# Designing a minibinder for the ATP synthase epsilon chain

The site on the ATP synthase epsilon chain of Ignavigranum ruoffiae posed a mixed chemical problem. Its strands and loops presented basic side chains, polar backbone groups and hydrophobic patches close together, and a helical binder had to cover them while compensating for the water it displaced.

Target sequence: MTETKKRFMRCEIITPQGLIYSHRVKSISLQSQNSGMTLLYNHMPIVTTVDIGVIKVIRVTDDKELPNYIAVNGGVLEMHDNVCTIVATYAIRARDIDDGAVLIEKQEAEAAAAAALSRKDVVAYKRAQLSLKRALNMLEVSKLKP

Starting minibinder, 84 residues: GLSEEEKERIKEMLKASVLAQLKPLSEEADRLQARLVELVAMQKRGEATPAVLAEHAEVARRIREVYAKENALEDLYVEVLNMN

Folding the sequences together gives this model.
């Protein structure tokens, strides 16, 4: 039997709006380059992108393994020295998502996509599809609340 | 010396004490994050008055302060987990 000491990481999620998340954590799970990844204590240094999706975090203080879920609109992750820093254009805790507001965003993106398709505006269509993907992600993540 | 049972009981008492201190900080951070979301929504609606922008900056500052306090207590929690 080897070591019994417990070692943990720090997770920080930063956006232009402010600091969204900062805690000592057991694990961090997310999507990067269309693949799931999980960061644990002593993960090798890494810099990578973060896909639109959900960040799942287990805090050191959580004996019941009740994850924190954070919706993210894409970003960059840096992990080194057991500190994981995620810089995102937008991120929000699942519990803070206003479903009504996001549903409106989804409907607006759907309408924008339809209009762009009708006039064959490829750039506008791709922009609307990205907005729709982000809104759909937020609606799914909001269901994960504590 | 203390028995292993007594050491484990003391460790559990210290964990509970740290968690009790974290609870009000967590609740304050939650309130501040909810307010941050609201202030961002107001700005998206075109209601980015000087007062709204000032409150946004203050709320963001307070969030960093509360997280710093939580981080210190979480570091203490880890030390308690590793007590012999």
């Amino acid at each position: 039997m080897t070591e019994t000491k417990k070692r943990f990481m720090r997770c920080e999620i930063i956006t232009p709006q402010g600091l969204i998340y900062s805690h000592r954590v057991k694990s961090i799970s997310l999507q990067s380059q269309n693949s799931g990844m999980t960061l644990l204590y002593n993960h090798m240094p890494i810099v990578t992108t973060v896909d639109i999706g959900v960040i799942k975090v287990i805090r050191v203080t959580d004996d019941k393994e009740l994850p924190n879920y954070i919706a993210v609109n894409g970003g960059v992750l840096e992990m080194h020295d057991n500190v994981c820093t995620i810089v995102a254009t937008y991120a929000i805790r699942a519990r803070d998502i206003d479903d009504g507001a996001v549903l409106i965003e989804k409907q607006e993106a759907e309408a924008a996509a339809a209009a762009a398709l009708s006039r064959k505006d490829v750039v506008a269509y791709k922009r609307a599809q990205l907005s729709l993907k982000r809104a759909l992600n937020m609606l799914e993540v909001s269901k994960l609340k504590p | 010396g203390l028995s292993e049972e007594e050491k484990e009981r003391i460790k559990e008492m210290l964990k509970a004490s740290v968690l009790a201190q974290l609870k009000p900080l967590s609740e304050e951070a939650d309130r501040l994050q909810a307010r941050l979301v609201e202030l961002v929504a107001m700005q998206k609606r075109g209601e980015a008055t000087p007062a709204v922008l000032a409150e946004h900056a203050e709320v963001a500052r307070r969030i960093r302060e509360v997280y710093a306090k939580e981080n210190a207590l979480e570091d203490l929690y880890v030390e308690v987990l590793n007590m012999n």

All structures here were predicted, and the outcomes were computed from them rather than measured. Each mutant was made from the baseline, meaning the best design up to that point, and compared with it.

## 1. Serine in place of Asp75

With serine in place of Asp75, the binder was predicted to perform far worse than the baseline. The aspartate, on helix 2, had formed salt bridges with the target's Arg10 and Arg24. Serine is shorter and neutral, so the loss of charge pairing was the likely cause, although the mutant could not be placed reliably on the target. The starting design remained the baseline.

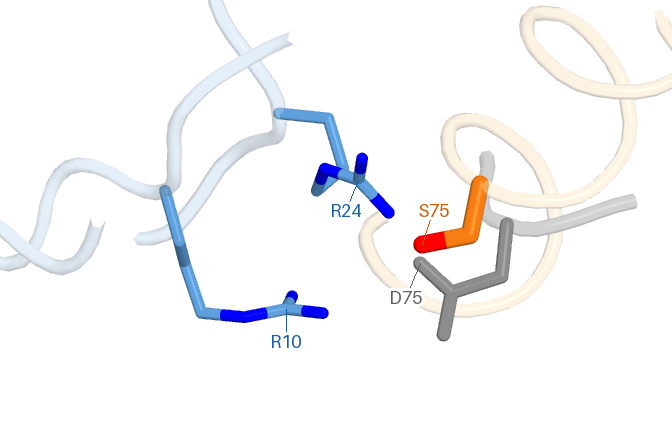
Serine (orange) in place of Asp75 (gray), laid onto the baseline pose, with target Arg10 and Arg24 in blue. These views use one predicted model apiece and draw its polar contacts as dashes; the discussion ignores those that don't recur across predictions.

## 2. Threonine in place of Tyr77

Taken alone, threonine in place of Tyr77 was expected to make the binder hold the target much less tightly. The tyrosine, on helix 2, had rested against Val60 and Thr61 in a target loop, and no trustworthy complex emerged without it. Threonine probably could not span the distance covered by the ring, and its branched side chain also suits helices less well. The edit was dropped.

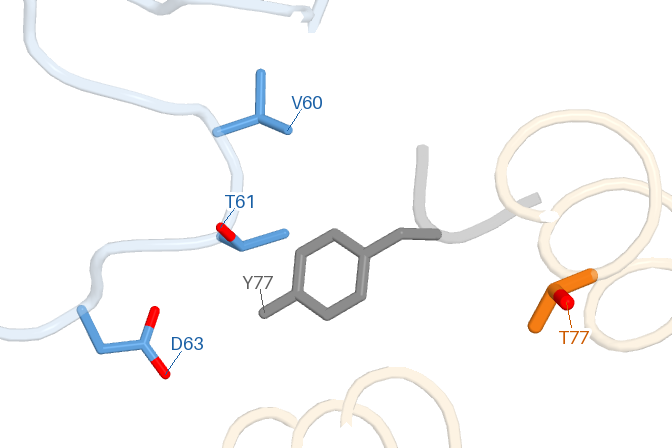
Threonine in place of Tyr77, overlaid on the baseline pose beside target Val60, Thr61 and Asp63.

## 3. Leucine in place of Glu74

Predicted affinity with leucine in place of Glu74 stood far below that of the baseline. This helix 2 glutamate had lain against the target's His23 and Arg24, hydrogen bonded to His23 and the Arg24 backbone, and formed a salt bridge with Arg59. The mutant's binding position was uncertain. Leucine offers bulk but none of that polar chemistry, which plausibly explained the loss. Glu74 stayed.

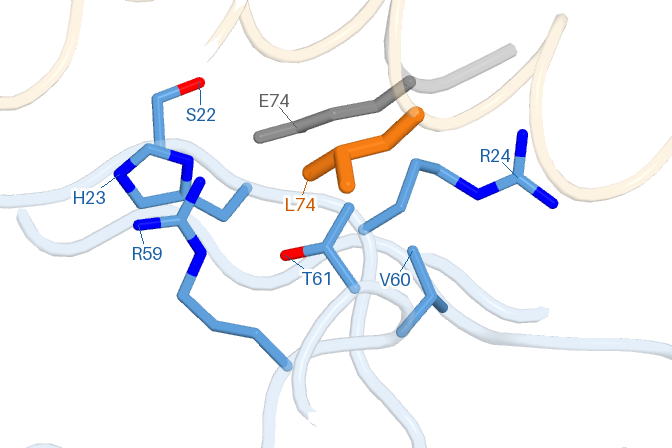
Leucine in place of Glu74, laid onto the baseline pose near target His23, Arg24 and Arg59.

## 4. Glutamate in place of Val78

For glutamate in place of Val78, the predicted outcome was a large loss of affinity. The valine, late in helix 2, had made a hydrophobic contact with the target's Phe8. The mutant gave no dependable model of the complex. Despite the basic target residues nearby, a carboxylate was presumably too costly to strip of water beside an aromatic ring. The edit was discarded.

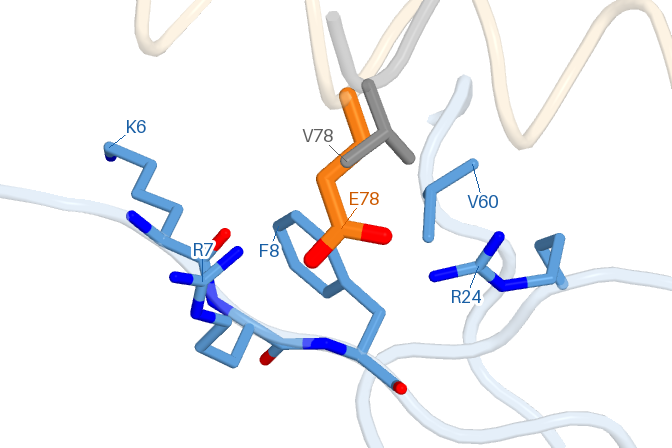
Glutamate in place of Val78, overlaid on the baseline pose near target Phe8, Arg24 and Val60.

## 5. Aspartate in place of Gln33

Aspartate in place of Gln33 lowered the computed affinity sharply relative to the baseline. From helix 1, the glutamine had hydrogen bonded to the backbone of the target's Leu19 and Ile20 and leaned on Ile20. How the mutant would sit was unresolved. Aspartate is shorter and lacks the amide's hydrogen bond donor, so it probably could not engage that strand in the same way. The baseline was unchanged.

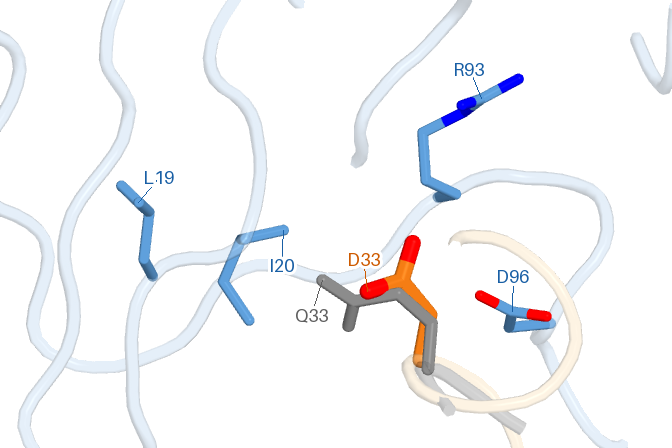
Aspartate in place of Gln33, laid onto the baseline pose with target Leu19, Ile20, Arg93 and Asp96.

## 6. Glutamine in place of Ala60

Modelled binding with glutamine in place of Ala60 was stronger. The alanine, on helix 2, had only grazed the target's Gln17, whereas glutamine hydrogen bonded to that residue's backbone and fitted against both Gln17 and Gly18. Elsewhere, binder Asp30 gained a salt bridge with target Arg93, binder Gln33 met the same arginine, and binder Ile63 reached target Leu19. The longer polar side chain seemed to fill a gap beside the loop and help both helices settle. This mutant became the baseline.

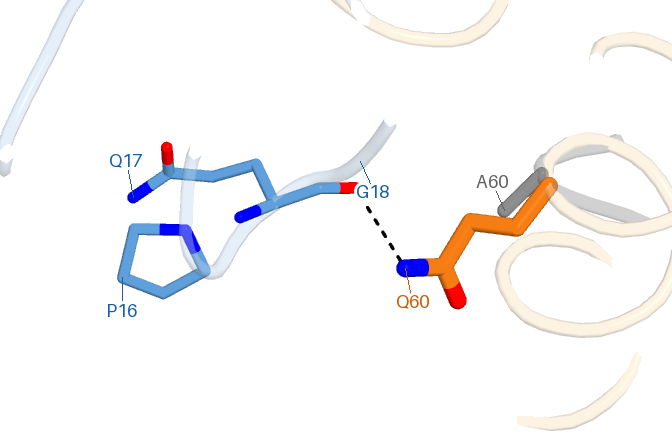
Glutamine in place of Ala60, with target Pro16, Gln17 and Gly18.

## 7. Phenylalanine in place of Tyr67

The mutant with phenylalanine in place of Tyr67 performed worse than the baseline in the predictions. Its ring, on helix 2, still lay along the target strand from Leu19 to His23, but the hydrogen bond to the Ile20 backbone disappeared with the hydroxyl. Binder Gln33 also lost its bond to the target's Leu19 backbone and its packing against Ile20, and binder Gln60 lost its bond to the target's Gln17 backbone. The hydroxyl may therefore have helped align the binder along the strand. Tyr67 was retained.

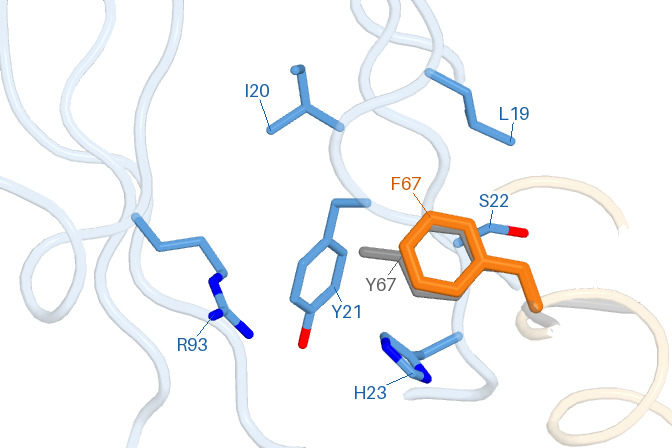
Phenylalanine in place of Tyr67, with target Leu19 through His23 and Arg93.

## 8. Tyrosine in place of His56

On its own, tyrosine in place of His56 was expected to loosen binding. The histidine, on helix 2, had nestled against the target's Gln17 and hydrogen bonded to its backbone, while tyrosine only brushed Pro16 and Gln17. Binder Gln33, Val37 and Gln60 also lost their packing against target Ile20, Ile92 and Gln17, respectively. The larger ring apparently could not put its polar group where histidine had. The edit was not kept.

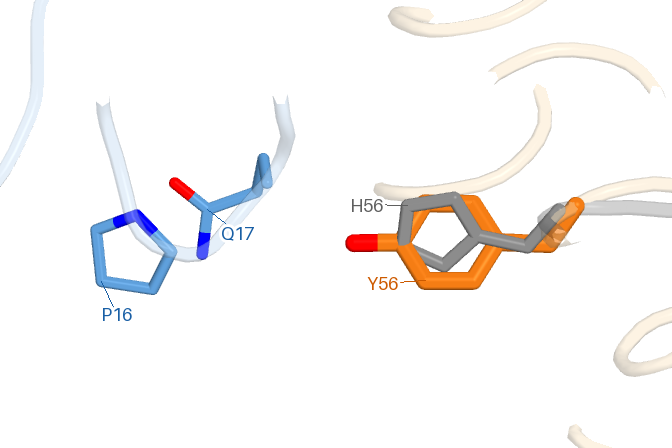
Tyrosine in place of His56, with target Pro16 and Gln17.

## 9. Lysine in place of Glu74

With lysine in place of Glu74, computed affinity fell far below the baseline's. The edit reversed the charge of the side chain that had paired with the target's Arg59 and lain beside Arg24. Repulsion from these arginines was a reasonable explanation, though there was no reliable bound structure to confirm it. The baseline kept its glutamate.

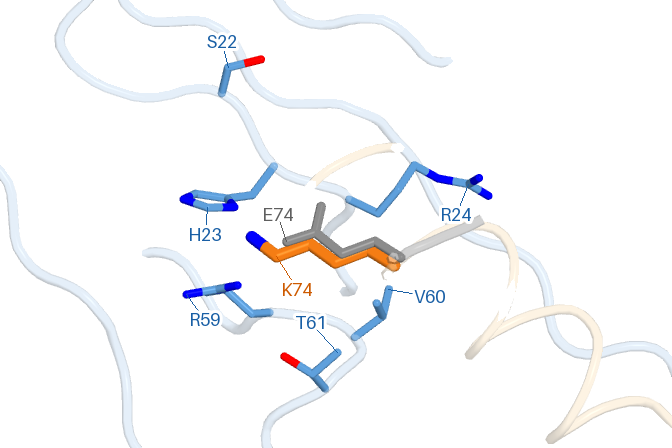
Lysine in place of Glu74, overlaid on the baseline pose near target His23, Arg24 and Arg59.

## 10. Phenylalanine in place of His56

The prediction for phenylalanine in place of His56 was a loss of affinity. Phenylalanine preserved the packing against the target's Gln17 but could not hydrogen bond to its backbone, and binder Gln60 no longer packed against that residue. Together with the tyrosine mutant, this suggested that an aromatic ring was insufficient here and that histidine's compact shape and ring nitrogen mattered. His56 stayed.

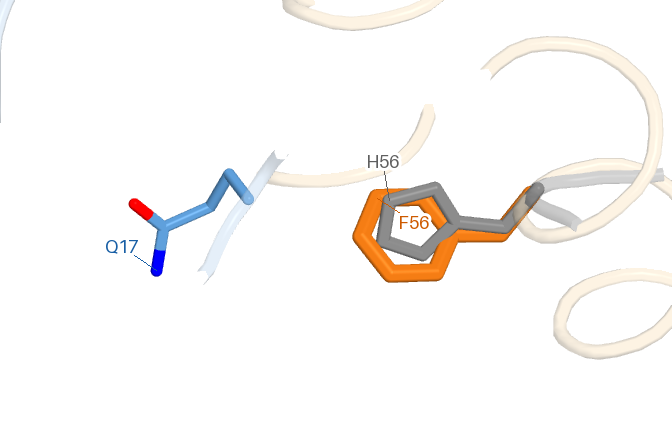
Phenylalanine in place of His56, with target Gln17.

## 11. Glutamine in place of Glu74

Relative to the baseline, glutamine in place of Glu74 greatly lowered the modelled affinity. Glutamine has nearly the shape of glutamate and can still hydrogen bond, yet the mutant found no convincing position on the target. Since leucine, lysine and glutamine had all fared badly, the negative charge facing the target's Arg59 appeared to be the feature that counted. The edit was set aside.

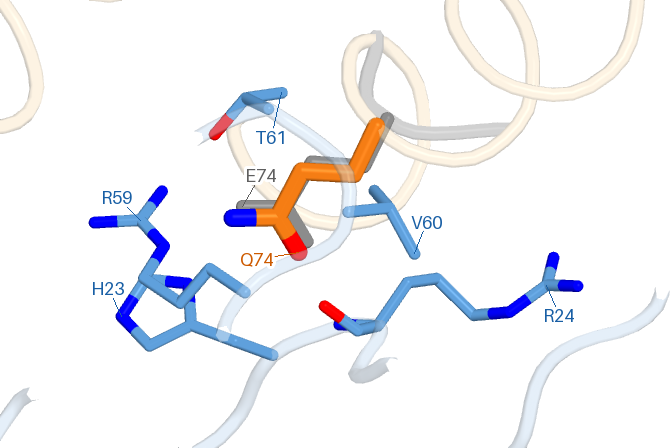
Glutamine in place of Glu74, laid onto the baseline pose near target His23, Arg24 and Arg59.

## 12. Leucine in place of Glu70

Predicted binding with leucine in place of Glu70 was much weaker. This helix 2 glutamate had formed a salt bridge with the target's Arg59 in the starting design, but in the baseline it made only glancing contact with His23 and Arg59. The mutant could not be placed with confidence, and those slight contacts did not explain so large a loss. Longer-range attraction to the basic surface may have contributed. Glu70 was retained.

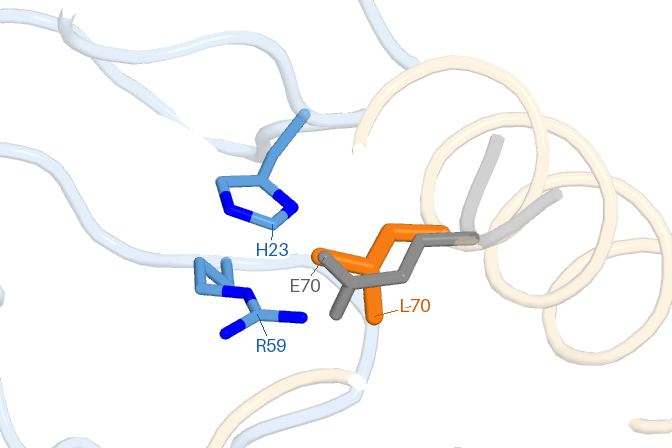
Leucine in place of Glu70, overlaid on the baseline pose with target His23 and Arg59.

## 13. Lysine in place of Leu19

With lysine in place of the binder's Leu19, the mutant was predicted to perform about on par with the baseline. Like leucine, this helix 1 lysine lay against the target's Thr61, and it added a hydrogen bond to that residue's backbone. Binder Val78 also gained contact with target Val60. The additions brought no clear benefit, perhaps because the new bond merely replaced one to water. The edit was not carried forward.

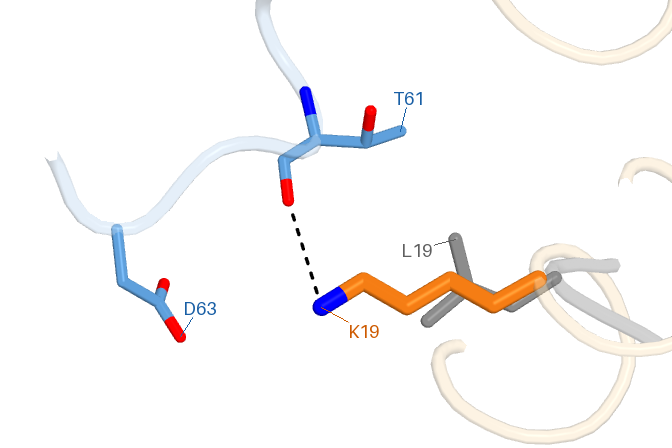
Lysine in place of binder Leu19, with target Thr61 and Asp63.

## 14. Tyrosine in place of Gln33

Taken alone, tyrosine in place of Gln33 was expected to make binding far less tight. Tyrosine still touched the target's Ile20 and Arg93, and it reached Asp96 and hydrogen bonded to the Arg93 backbone, but the bonds to the target's Leu19 and Ile20 backbone were gone. Binder Gln60 left target Gln17 to bond with the backbone of target Leu19, against which binder Arg64 now packed instead of Ile63. The bulky ring seemed to shift the interface toward a poorer arrangement. The baseline stood.

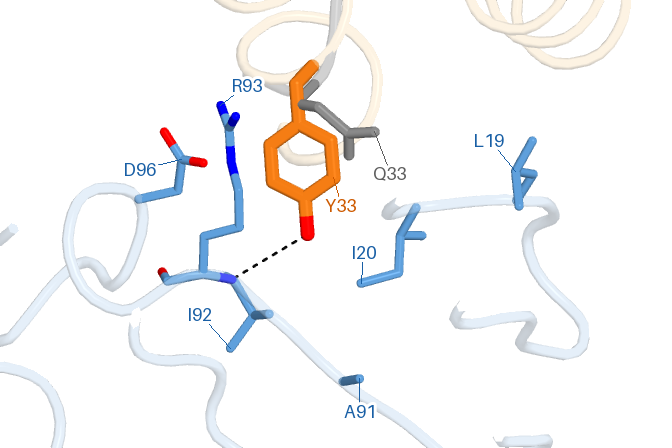
Tyrosine in place of Gln33, with target Leu19, Ile20, Arg93 and Asp96.

## 15. Glutamate in place of Ala29

Computed affinity with glutamate in place of Ala29 stood above that of the baseline. The alanine, on helix 1, had scarcely reached the target's Arg93. Glutamate formed a salt bridge with it and a hydrogen bond to target His23, while binder Val78 gained contact with target Val60. The improvement probably came from giving an underused position the length and charge to meet these polar partners. This mutant, which also carried Gln60, became the baseline.

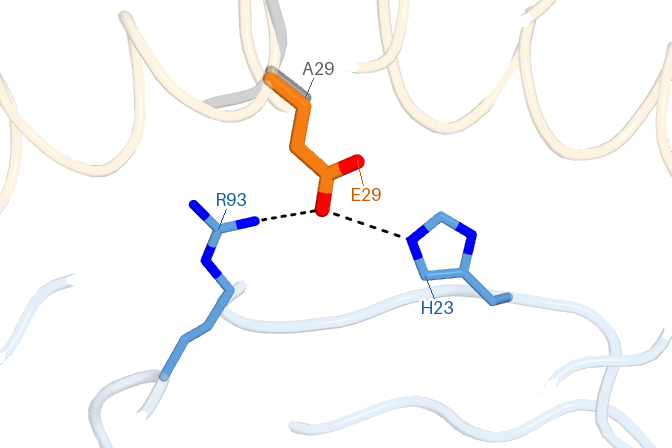
Glutamate in place of Ala29, with target His23 and Arg93.

## 16. Tryptophan in place of Glu29

For tryptophan in place of Glu29, the predicted outcome was a steep loss of affinity. Tryptophan lay against the target's Arg93 but gave up the salt bridge and the hydrogen bond to His23. Binder Asp30 also lost its pairing with that arginine, and binder Gln33 lost its bonds to the target's Leu19 and Ile20 backbone. A new hydrogen bond from binder Tyr77 to target Asp63 evidently could not offset the disrupted polar network. Glu29 stayed.

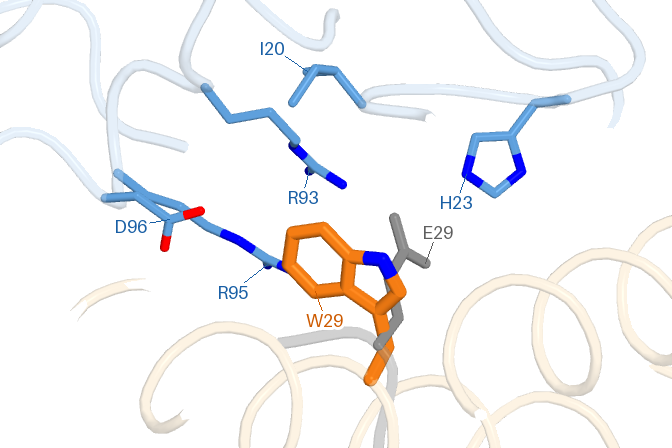
Tryptophan in place of Glu29, with target Ile20, His23 and Arg93.

## 17. Glutamate in place of Gln33

Glutamate in place of Gln33 lowered the predicted affinity. The side chain exchanged its bonds to the target's Leu19 and Ile20 backbone for salt bridges with Arg93 and Arg95, which brought it against the like-charged Asp96. Binder Glu29 and Asp30 both lost their pairing with target Arg93. Binder Gln60 moved its backbone bond from target Gln17 to Leu19, while binder Val37 and Arg64 gained contacts with target Asp96 and Leu19, respectively.

The extra acid apparently competed with its neighbours for an arginine while abandoning the strand. As with aspartate and tyrosine, the result pointed to a need for glutamine's amide, and the edit was dropped.

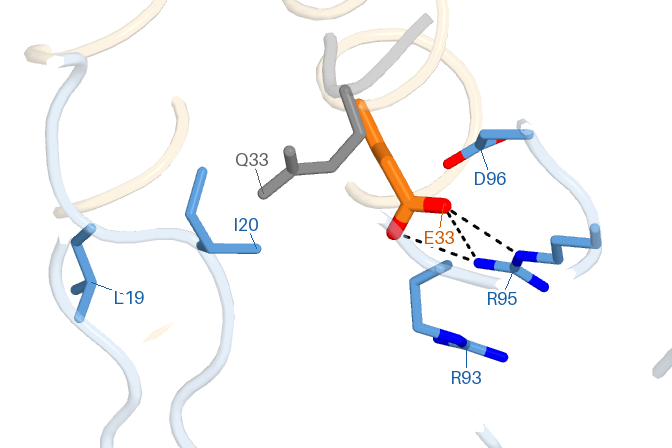
Glutamate in place of Gln33, with target Leu19, Ile20, Arg93, Arg95 and Asp96.

## The final design and what the target wants

The best design overall was mutant 15, with glutamate in place of Ala29 and glutamine in place of Ala60. It was predicted to bind far better than the starting design, and its interface was modelled with confidence.

Final sequence: GLSEEEKERIKEMLKASVLAQLKPLSEEEDRLQARLVELVAMQKRGEATPAVLAEHAEVQRRIREVYAKENALEDLYVEVLNMN

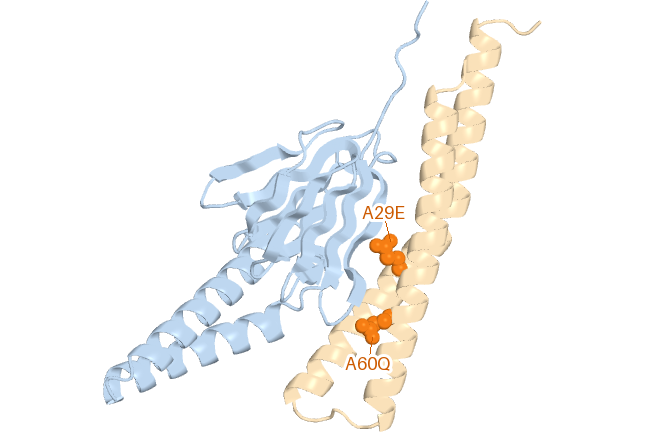
The whole final complex, with the target in pale blue, the binder in pale orange, and binder Glu29 and Gln60 as orange spheres.

The predictions favored acidic binder side chains facing the target's arginines: Glu74 at Arg59, Asp75 at Arg10 and Arg24, and Glu29 at Arg93, alongside the unedited Asp30. Binder Glu70 was also preferred over leucine, for less clear reasons. Along the target backbone from Gln17 to Ile20, they favored hydrogen bond donors of suitable reach, namely the binder's Gln33, His56, Gln60 and Tyr67. Against the target's Phe8, Val60 and Thr61, they favored a large aromatic side chain at binder position 77 and a hydrophobic one at 78. Binder position 19 tolerated either leucine or lysine.

The predictions disfavored neutralizing or reversing the interface acids, removing donors to the target backbone, and putting a charge against target Phe8. They also went against larger rings at binder positions 29, 33 and 56, and against an acid at 33, even one that made new salt bridges.